# Shaping a minibinder against an archaeal transcriptional regulator

Our target is a metal-dependent transcriptional regulator from Archaea, or possibly one domain of it: MEERAVTPEDGTMSSNTSEALEMYIKTVYDLEKNGERARTKEIARKLGVKEPSVTEMLQKLKRKSFVKYKRYHGATLTSKGRRLAKDLTGP

We start from this 94-residue minibinder: NRRDEIIQILQRRLIRLQRNVRYVIRRGDSDREKINMLLWKINFLIDIVRHQRRRASEPEQRRELDRIERELRKLRRIFQRFIRRIRRRRRRSQ

Co-folded model of the target and the binder:
Amino acid sequence: MEERAVTPEDGTMSSNTSEALEMYIKTVYDLEKNGERARTKEIARKLGVKEPSVTEMLQKLKRKSFVKYKRYHGATLTSKGRRLAKDLTGP
Amino acid sequence: NRRDEIIQILQRRLIRLQRNVRYVIRRGDSDREKINMLLWKINFLIDIVRHQRRRASEPEQRRELDRIERELRKLRRIFQRFIRRIRRRRRRSQ
């Protein structure tokens, strides 16, 4: 298992990034670009999933440093999260 | 080459998505959450493929990404046809 090169742009698409994680990050990114707050209700509506599932994933994304998330306040992307979103589908 | 690695990831996701969609269609599975998630995944993967296509400079990479996009668009048409039939049945039963 060779260590991947360390770069200042960590947070890029790789085999280590799950598709589910990418879907949520893309959703938050799109909401932010539209001037919308990425709250659990909005994310759930966009992805067609239940709000408890969204809360669970946002906590996982927070632990992985892709989002900042506080209950009842919604989510925002970190620099790492924003870089991944741009790497996936562009600005 | 990093873009070659990304193309391999996208190819594997295409294959898995084809299998999952075909299974849902064969079973006539009408679970709304599952259907919505698969349709979302198809559209998401198309967006990723198009983004990588715009950035690909190698002709072989472009051809492979074009092929993946064509397969995804075909899969989307098939799945959308299935979804319309499920929705039509639900409306008639109400």

Let's look at the site. Target M23 and L47 offer a greasy patch, bordered by acidic E19 and E22. Target M13 sits in a loop, and another stretch runs from K86 to G90. The binder's first helix meets the loop and the acids, while its second covers the patch and reaches that last stretch. Every structure and binding effect here is computed, and none is measured.

Each candidate is made from, and compared with, the best so far, which we call the working design.

## 1. Positions 16 and 44

We begin with R to W at position 16 and F to R at position 44. In the first helix, R16 forms a salt bridge with target E19; in the second, F44 rests against target E22, M23 and K26. Predicted affinity decreases sharply, and no reliable binding pose emerges. Losing a charge pair or putting charge beside methionine could each be responsible.

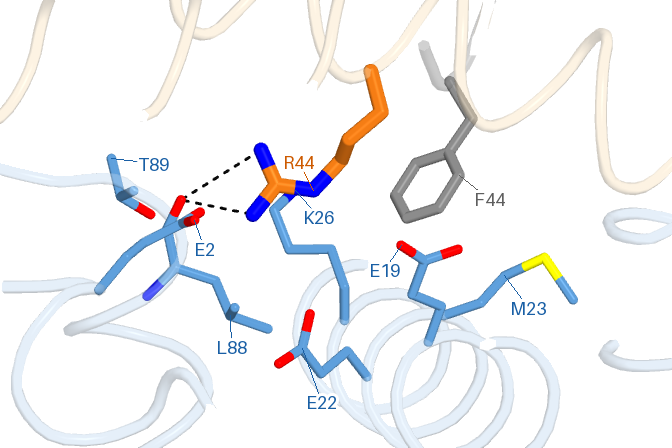
F to R at position 44 near target E22, M23 and K26, with the old side chain gray, the new one orange and target residues blue. Here and below, any dashes link polar atoms that lie close in one sampled model; some don't hold up in repeat predictions, and the text doesn't count them.

## 2. Positions 16 and 52

Next come R to E at position 16, the partner of target E19, and Q to N at position 52, which hydrogen-bonds to target D87's backbone. Predicted affinity decreases. Neither new residue holds a contact, and binder R55 trades its salt bridge with target D87 for a backbone bond to target P91. Glutamate probably repels its acidic neighbour, and asparagine may be too short.

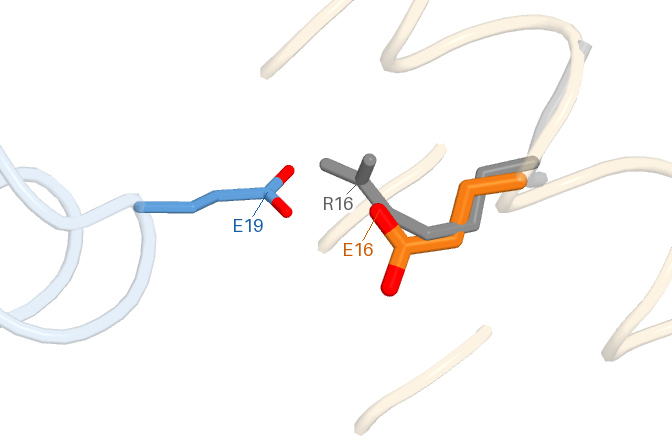
R to E at position 16, beside target E19.

## 3. Positions 2 and 37

Now take R to E at position 2 and M to L at position 37. R2 touches target T12 and pairs with target D87, while M37 lies against target M23. Predicted affinity is essentially unchanged, so we keep the starting design. Position 2 disengages, L37 meets target L47, and binder E33 and K41 lose contact with target V49 and E19, respectively. Apparently the R2 salt bridge is dispensable here.

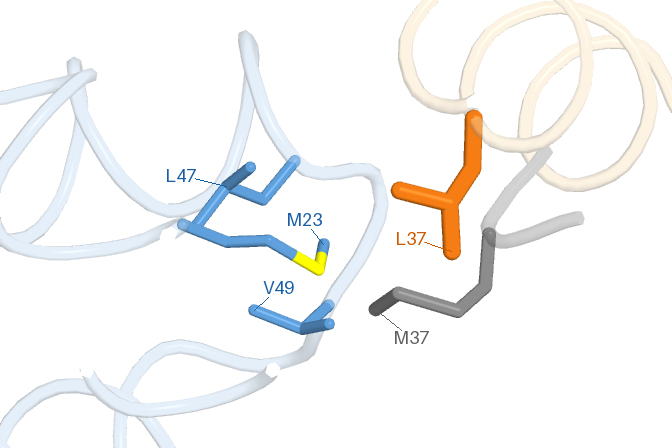
M to L at position 37, among target M23, L47 and V49.

## 4. Positions 13 and 40

What about R to L at position 13 with W to S at position 40? R13 leans on target E19 and forms a salt bridge with target E22; W40 covers target M23 and L47. We get a large decrease in predicted affinity, without a trustworthy pose. The cause may be lost charge pairing, lost packing or both.

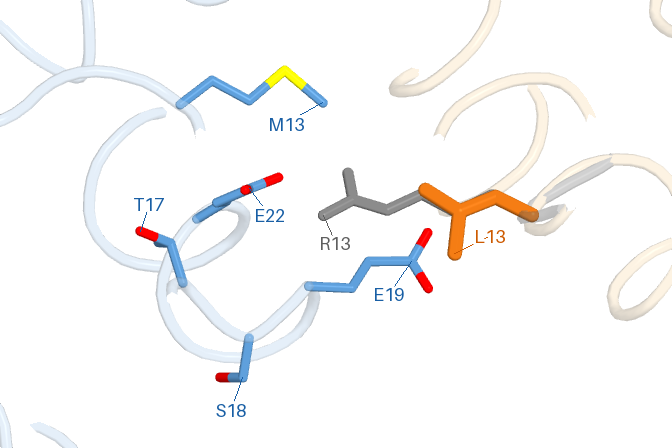
R to L at position 13, overlaid on the earlier pose near target E19 and E22.

## 5. Positions 10 and 13

This candidate combines L to F at position 10, which touches target M13, with R to M at position 13, beside the target's two acids. Predicted affinity decreases steeply, and the binder's placement is uncertain. Methionine is long but uncharged, which hints that charge matters, though phenylalanine could also crowd the loop.

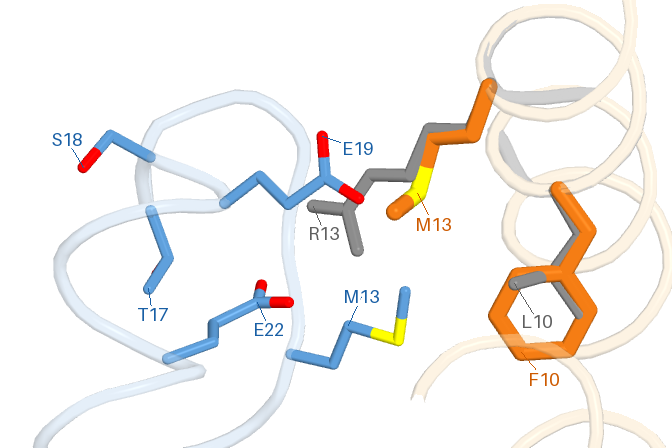
R to M at position 13 and L to F at position 10, overlaid on the earlier pose near target M13, E19 and E22.

## 6. Positions 9 and 44

Consider I to L at position 9, against target M13 and S14, and F to Y at position 44, against target E22, M23 and K26. The decrease in predicted affinity is large. Y44 gains a hydrogen bond to target E22 but leaves target M23, L9 loses its hold, and binder R2 loses its salt bridge. The new bond seemingly cannot repay the lost packing.

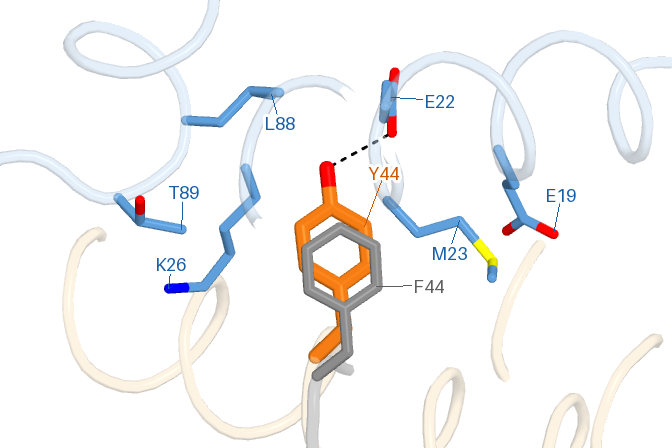
F to Y at position 44, beside target E22, M23 and K26.

## 7. Positions 37 and 47

Here M to L at position 37, over target M23, joins D to Y at position 47, which touches target T89. Predicted affinity decreases greatly, leaving no dependable pose. Since L37 is tolerated in candidate 3, suspicion falls on the bulky tyrosine.

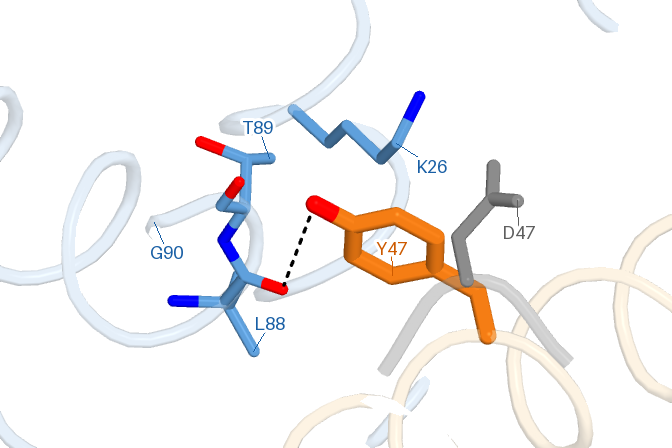
D to Y at position 47, near target K26, L88 and T89.

## 8. Positions 10 and 44

We turn to L to V at position 10 and F to Q at position 44. L10 contacts target M13, and F44 spans target E22, M23 and K26. Predicted affinity decreases markedly. We have no credible pose to inspect, but both substitutions remove nonpolar surface that probably covers the target's methionines.

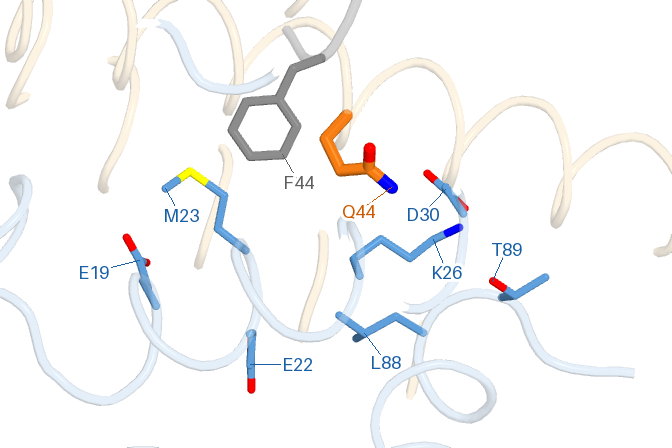
F to Q at position 44, near target E22, M23 and K26.

## 9. Positions 48 and 51

Further along the second helix are I to M at position 48 and H to E at position 51. I48 touches target M13 and L88; H51 bonds to target K86's backbone and lies along target L88 to G90. Predicted affinity decreases sharply, and the pose is unresolved. Glutamate cannot donate a hydrogen bond as histidine can, and flexible methionine may fit less snugly.

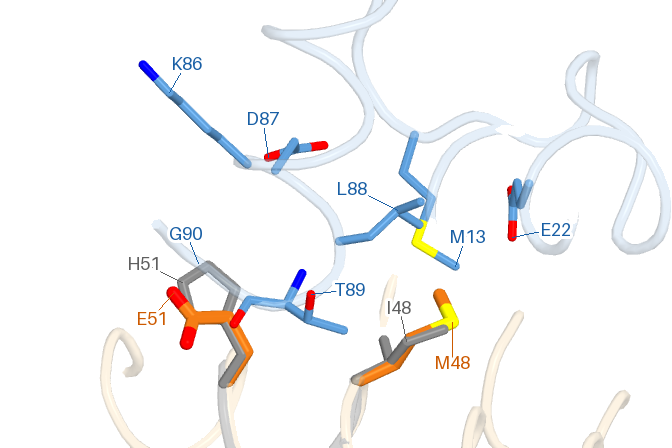
H to E at position 51 and I to M at position 48, overlaid on the earlier pose near target M13, K86 and L88.

## 10. Positions 13 and 40

Now we try two tyrosines: R to Y at position 13, by target E19 and E22, and W to Y at position 40, over target M23 and L47. A large decrease in predicted affinity follows, with no convincing pose. The missing positive charge is again a suspect, though we cannot separate the substitutions.

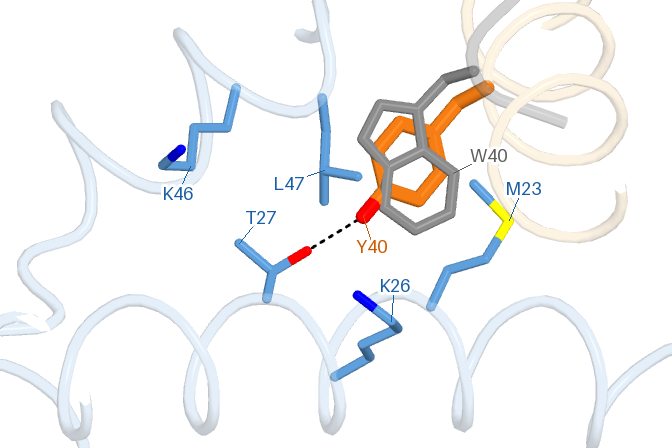
W to Y at position 40, near target M23, K46 and L47.

## 11. Positions 9 and 13

Both I to V at position 9 and R to S at position 13 shorten side chains, the former at target M13 and S14, the latter at target E19 and E22. Predicted affinity decreases steeply, and the binder cannot be placed reliably. Every replacement of R13 has fared this way, suggesting its salt bridge matters, although each comes with another substitution.

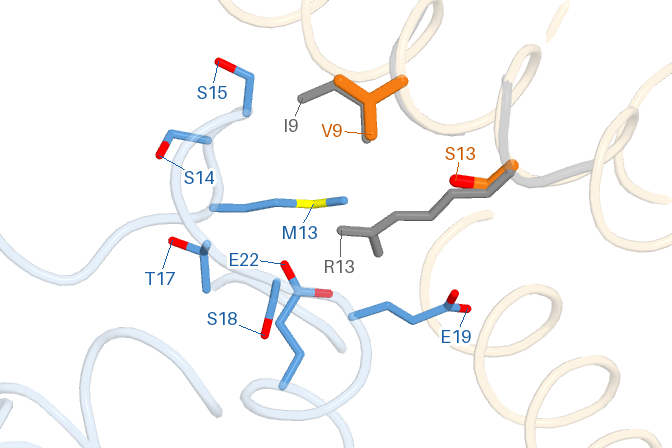
R to S at position 13 and I to V at position 9, overlaid on the earlier pose near target M13, S14, E19 and E22.

## 12. Positions 37 and 41

Next are M to W at position 37 and K to R at position 41. Both old residues touch target M23, and K41 also meets target E19. Predicted affinity increases, and both substitutions enter the working design. W37 spreads across target A20, M23 and V49, although binder E33 leaves that valine. R41 keeps target M23 and forms a salt bridge with target E19. Broader packing and better charge pairing plausibly both help.

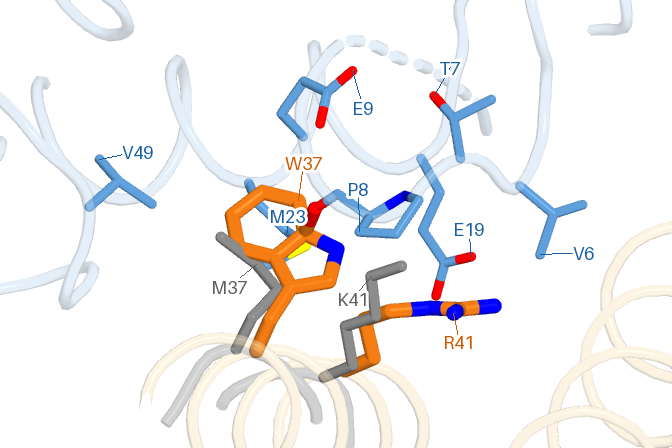
M to W at position 37 and K to R at position 41, near target E19, M23 and V49.

## 13. Positions 37 and 48

From there we make W to I at position 37, over target A20, M23 and V49, and I to V at position 48, now touching just target L88. Predicted affinity decreases. I37 no longer reaches target A20, while V48 adds target M13 and binder E33 regains target V49. Losing the broad ring is the likelier cost.

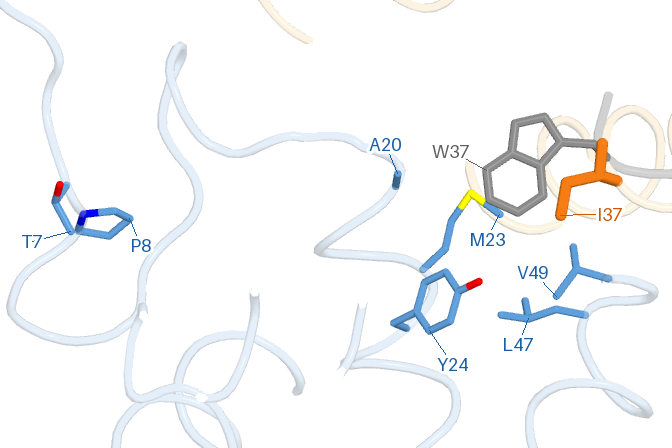
W to I at position 37, among target A20, M23 and V49.

## 14. Positions 6 and 10

Back in the first helix, take I to V at position 6 and L to N at position 10. I6 grazes target M13, and L10 sits against it. We see predicted affinity decrease. Neither replacement keeps a contact, and the pose shifts: binder I9 leaves the loop and R2 loses its salt bridge, though W37 gains target L47. Target M13 seems to need nonpolar cover.

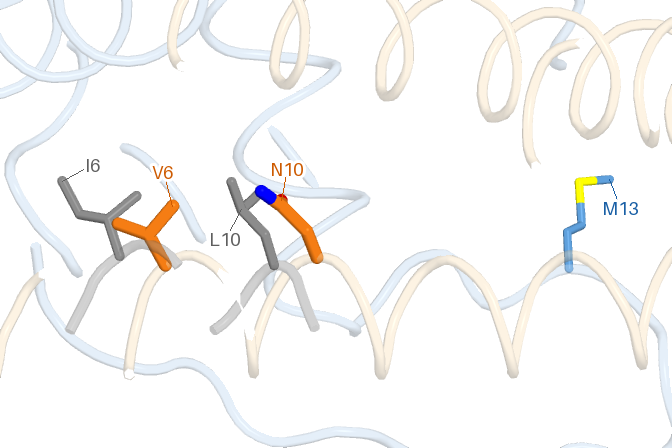
L to N at position 10 and I to V at position 6, beside target M13.

## 15. Positions 9 and 51

This time I to L at position 9, on target M13 and S14, accompanies H to D at position 51, on target K86 and L88 to G90. Predicted affinity decreases greatly, without a clear pose. Aspartate probably forfeits the backbone hydrogen bond, but L9 also appears in candidate 6 and may share the blame.

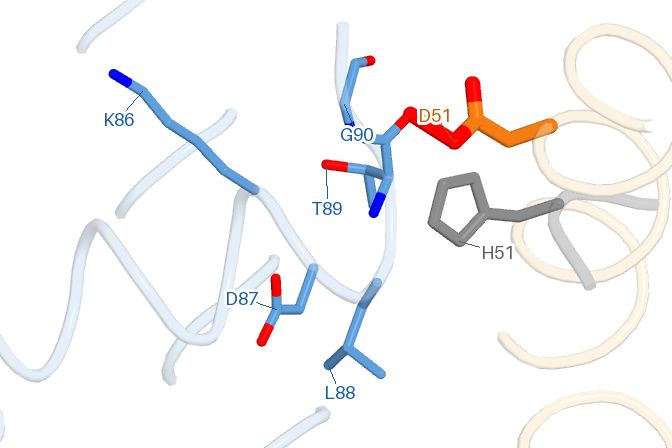
H to D at position 51, alongside target K86 to G90.

## 16. Positions 33 and 44

Suppose we pair E to K at position 33, which only brushes target G48 and K50, with F to M at position 44, on target E22, M23 and K26. The result is a large decrease in predicted affinity and an uncertain pose. Given how little E33 touches, the missing flat ring is the more plausible cause.

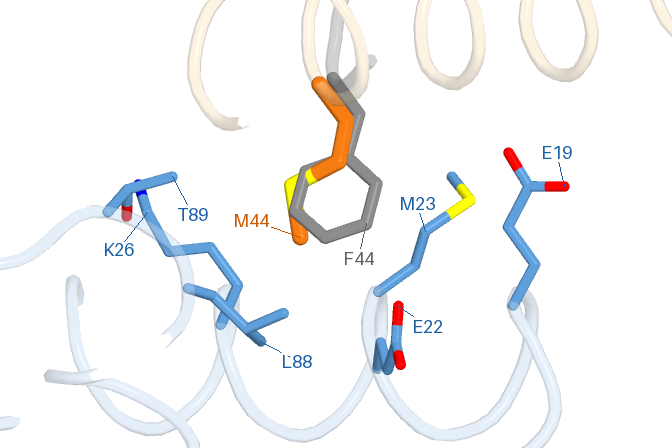
F to M at position 44, near target E22, M23 and K26.

## 17. Positions 45 and 48

Now come L to N at position 45, which has no stable target contact, and I to V at position 48, on target L88. Predicted affinity increases, and we carry both forward. N45 hydrogen-bonds to target E19, V48 touches target M13 and L88, and binder F44 also reaches that leucine. The added bond and closer packing may both contribute, since neither substitution is tested alone.

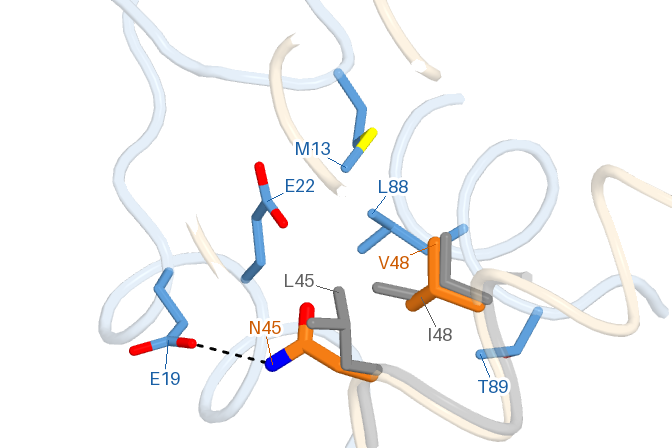
I to V at position 48 and L to N at position 45, near target M13, E19 and L88.

## 18. Positions 40 and 47

Consider W to Q at position 40 and D to S at position 47. W40 covers target M23, K46 and L47 and bonds to that lysine's backbone; D47 skims target L88 and T89. Predicted affinity holds about level, so the working design stays. Q40 bonds to the backbones of target K46 and L47, and S47 remains marginal. Binder N36 gains a backbone bond to target G48, while V48 leaves target L88. Hydrogen bonds may be compensating for lost packing.

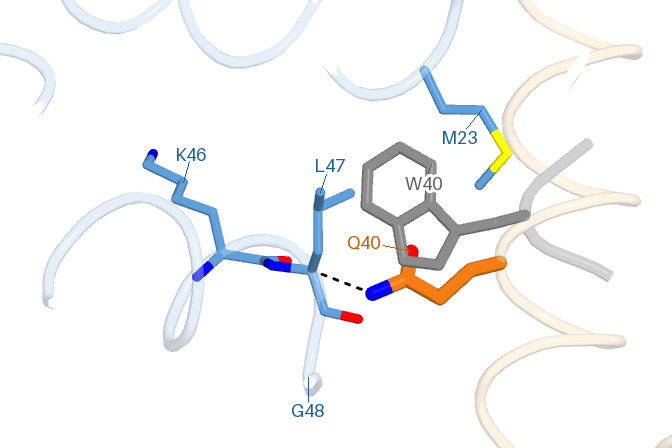
W to Q at position 40, near target M23, K46, L47 and G48.

## What this target wants

The best design is candidate 17, with predicted affinity far above the start. It carries M to W at position 37, K to R at position 41, L to N at position 45 and I to V at position 48.

Here is its sequence: NRRDEIIQILQRRLIRLQRNVRYVIRRGDSDREKINWLLWRINFNIDVVRHQRRRASEPEQRRELDRIERELRKLRRIFQRFIRRIRRRRRRSQ

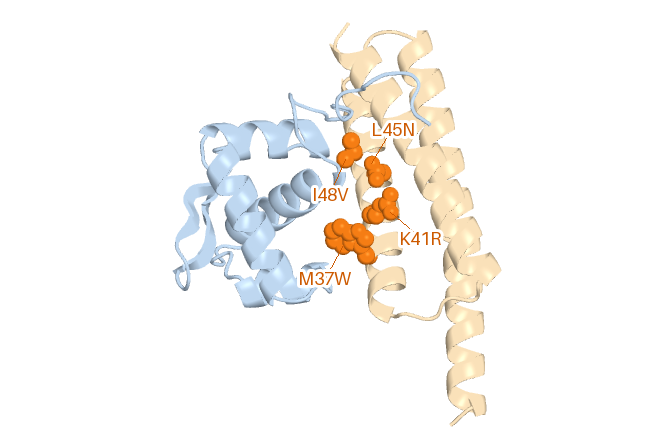
The final complex, with the target pale blue, the binder pale orange and side chains that differ from the start as orange spheres.

So what do the predictions favor? First, cover the target's two methionines. Binder I6, I9, L10 and V48 surround target M13 with aliphatic side chains, while W37, W40 and F44 lay rings over target M23. Position 44 appears to want phenylalanine specifically, whereas position 40 can accept glutamine, at least alongside S47.

Second, give the polar groups partners. Binder R13 pairs with target E22, and binder R41 and N45 engage target E19. Binder H51 and Q52 bond to the target backbone at K86 and D87, with binder R55 pairing with that aspartate.

Finally, the predictions argue against removing the charge at position 13, putting acids at 16 or 51, adding bulk at 47, or thinning the cover on either methionine. Because substitutions always come in pairs here, each of these preferences remains an inference.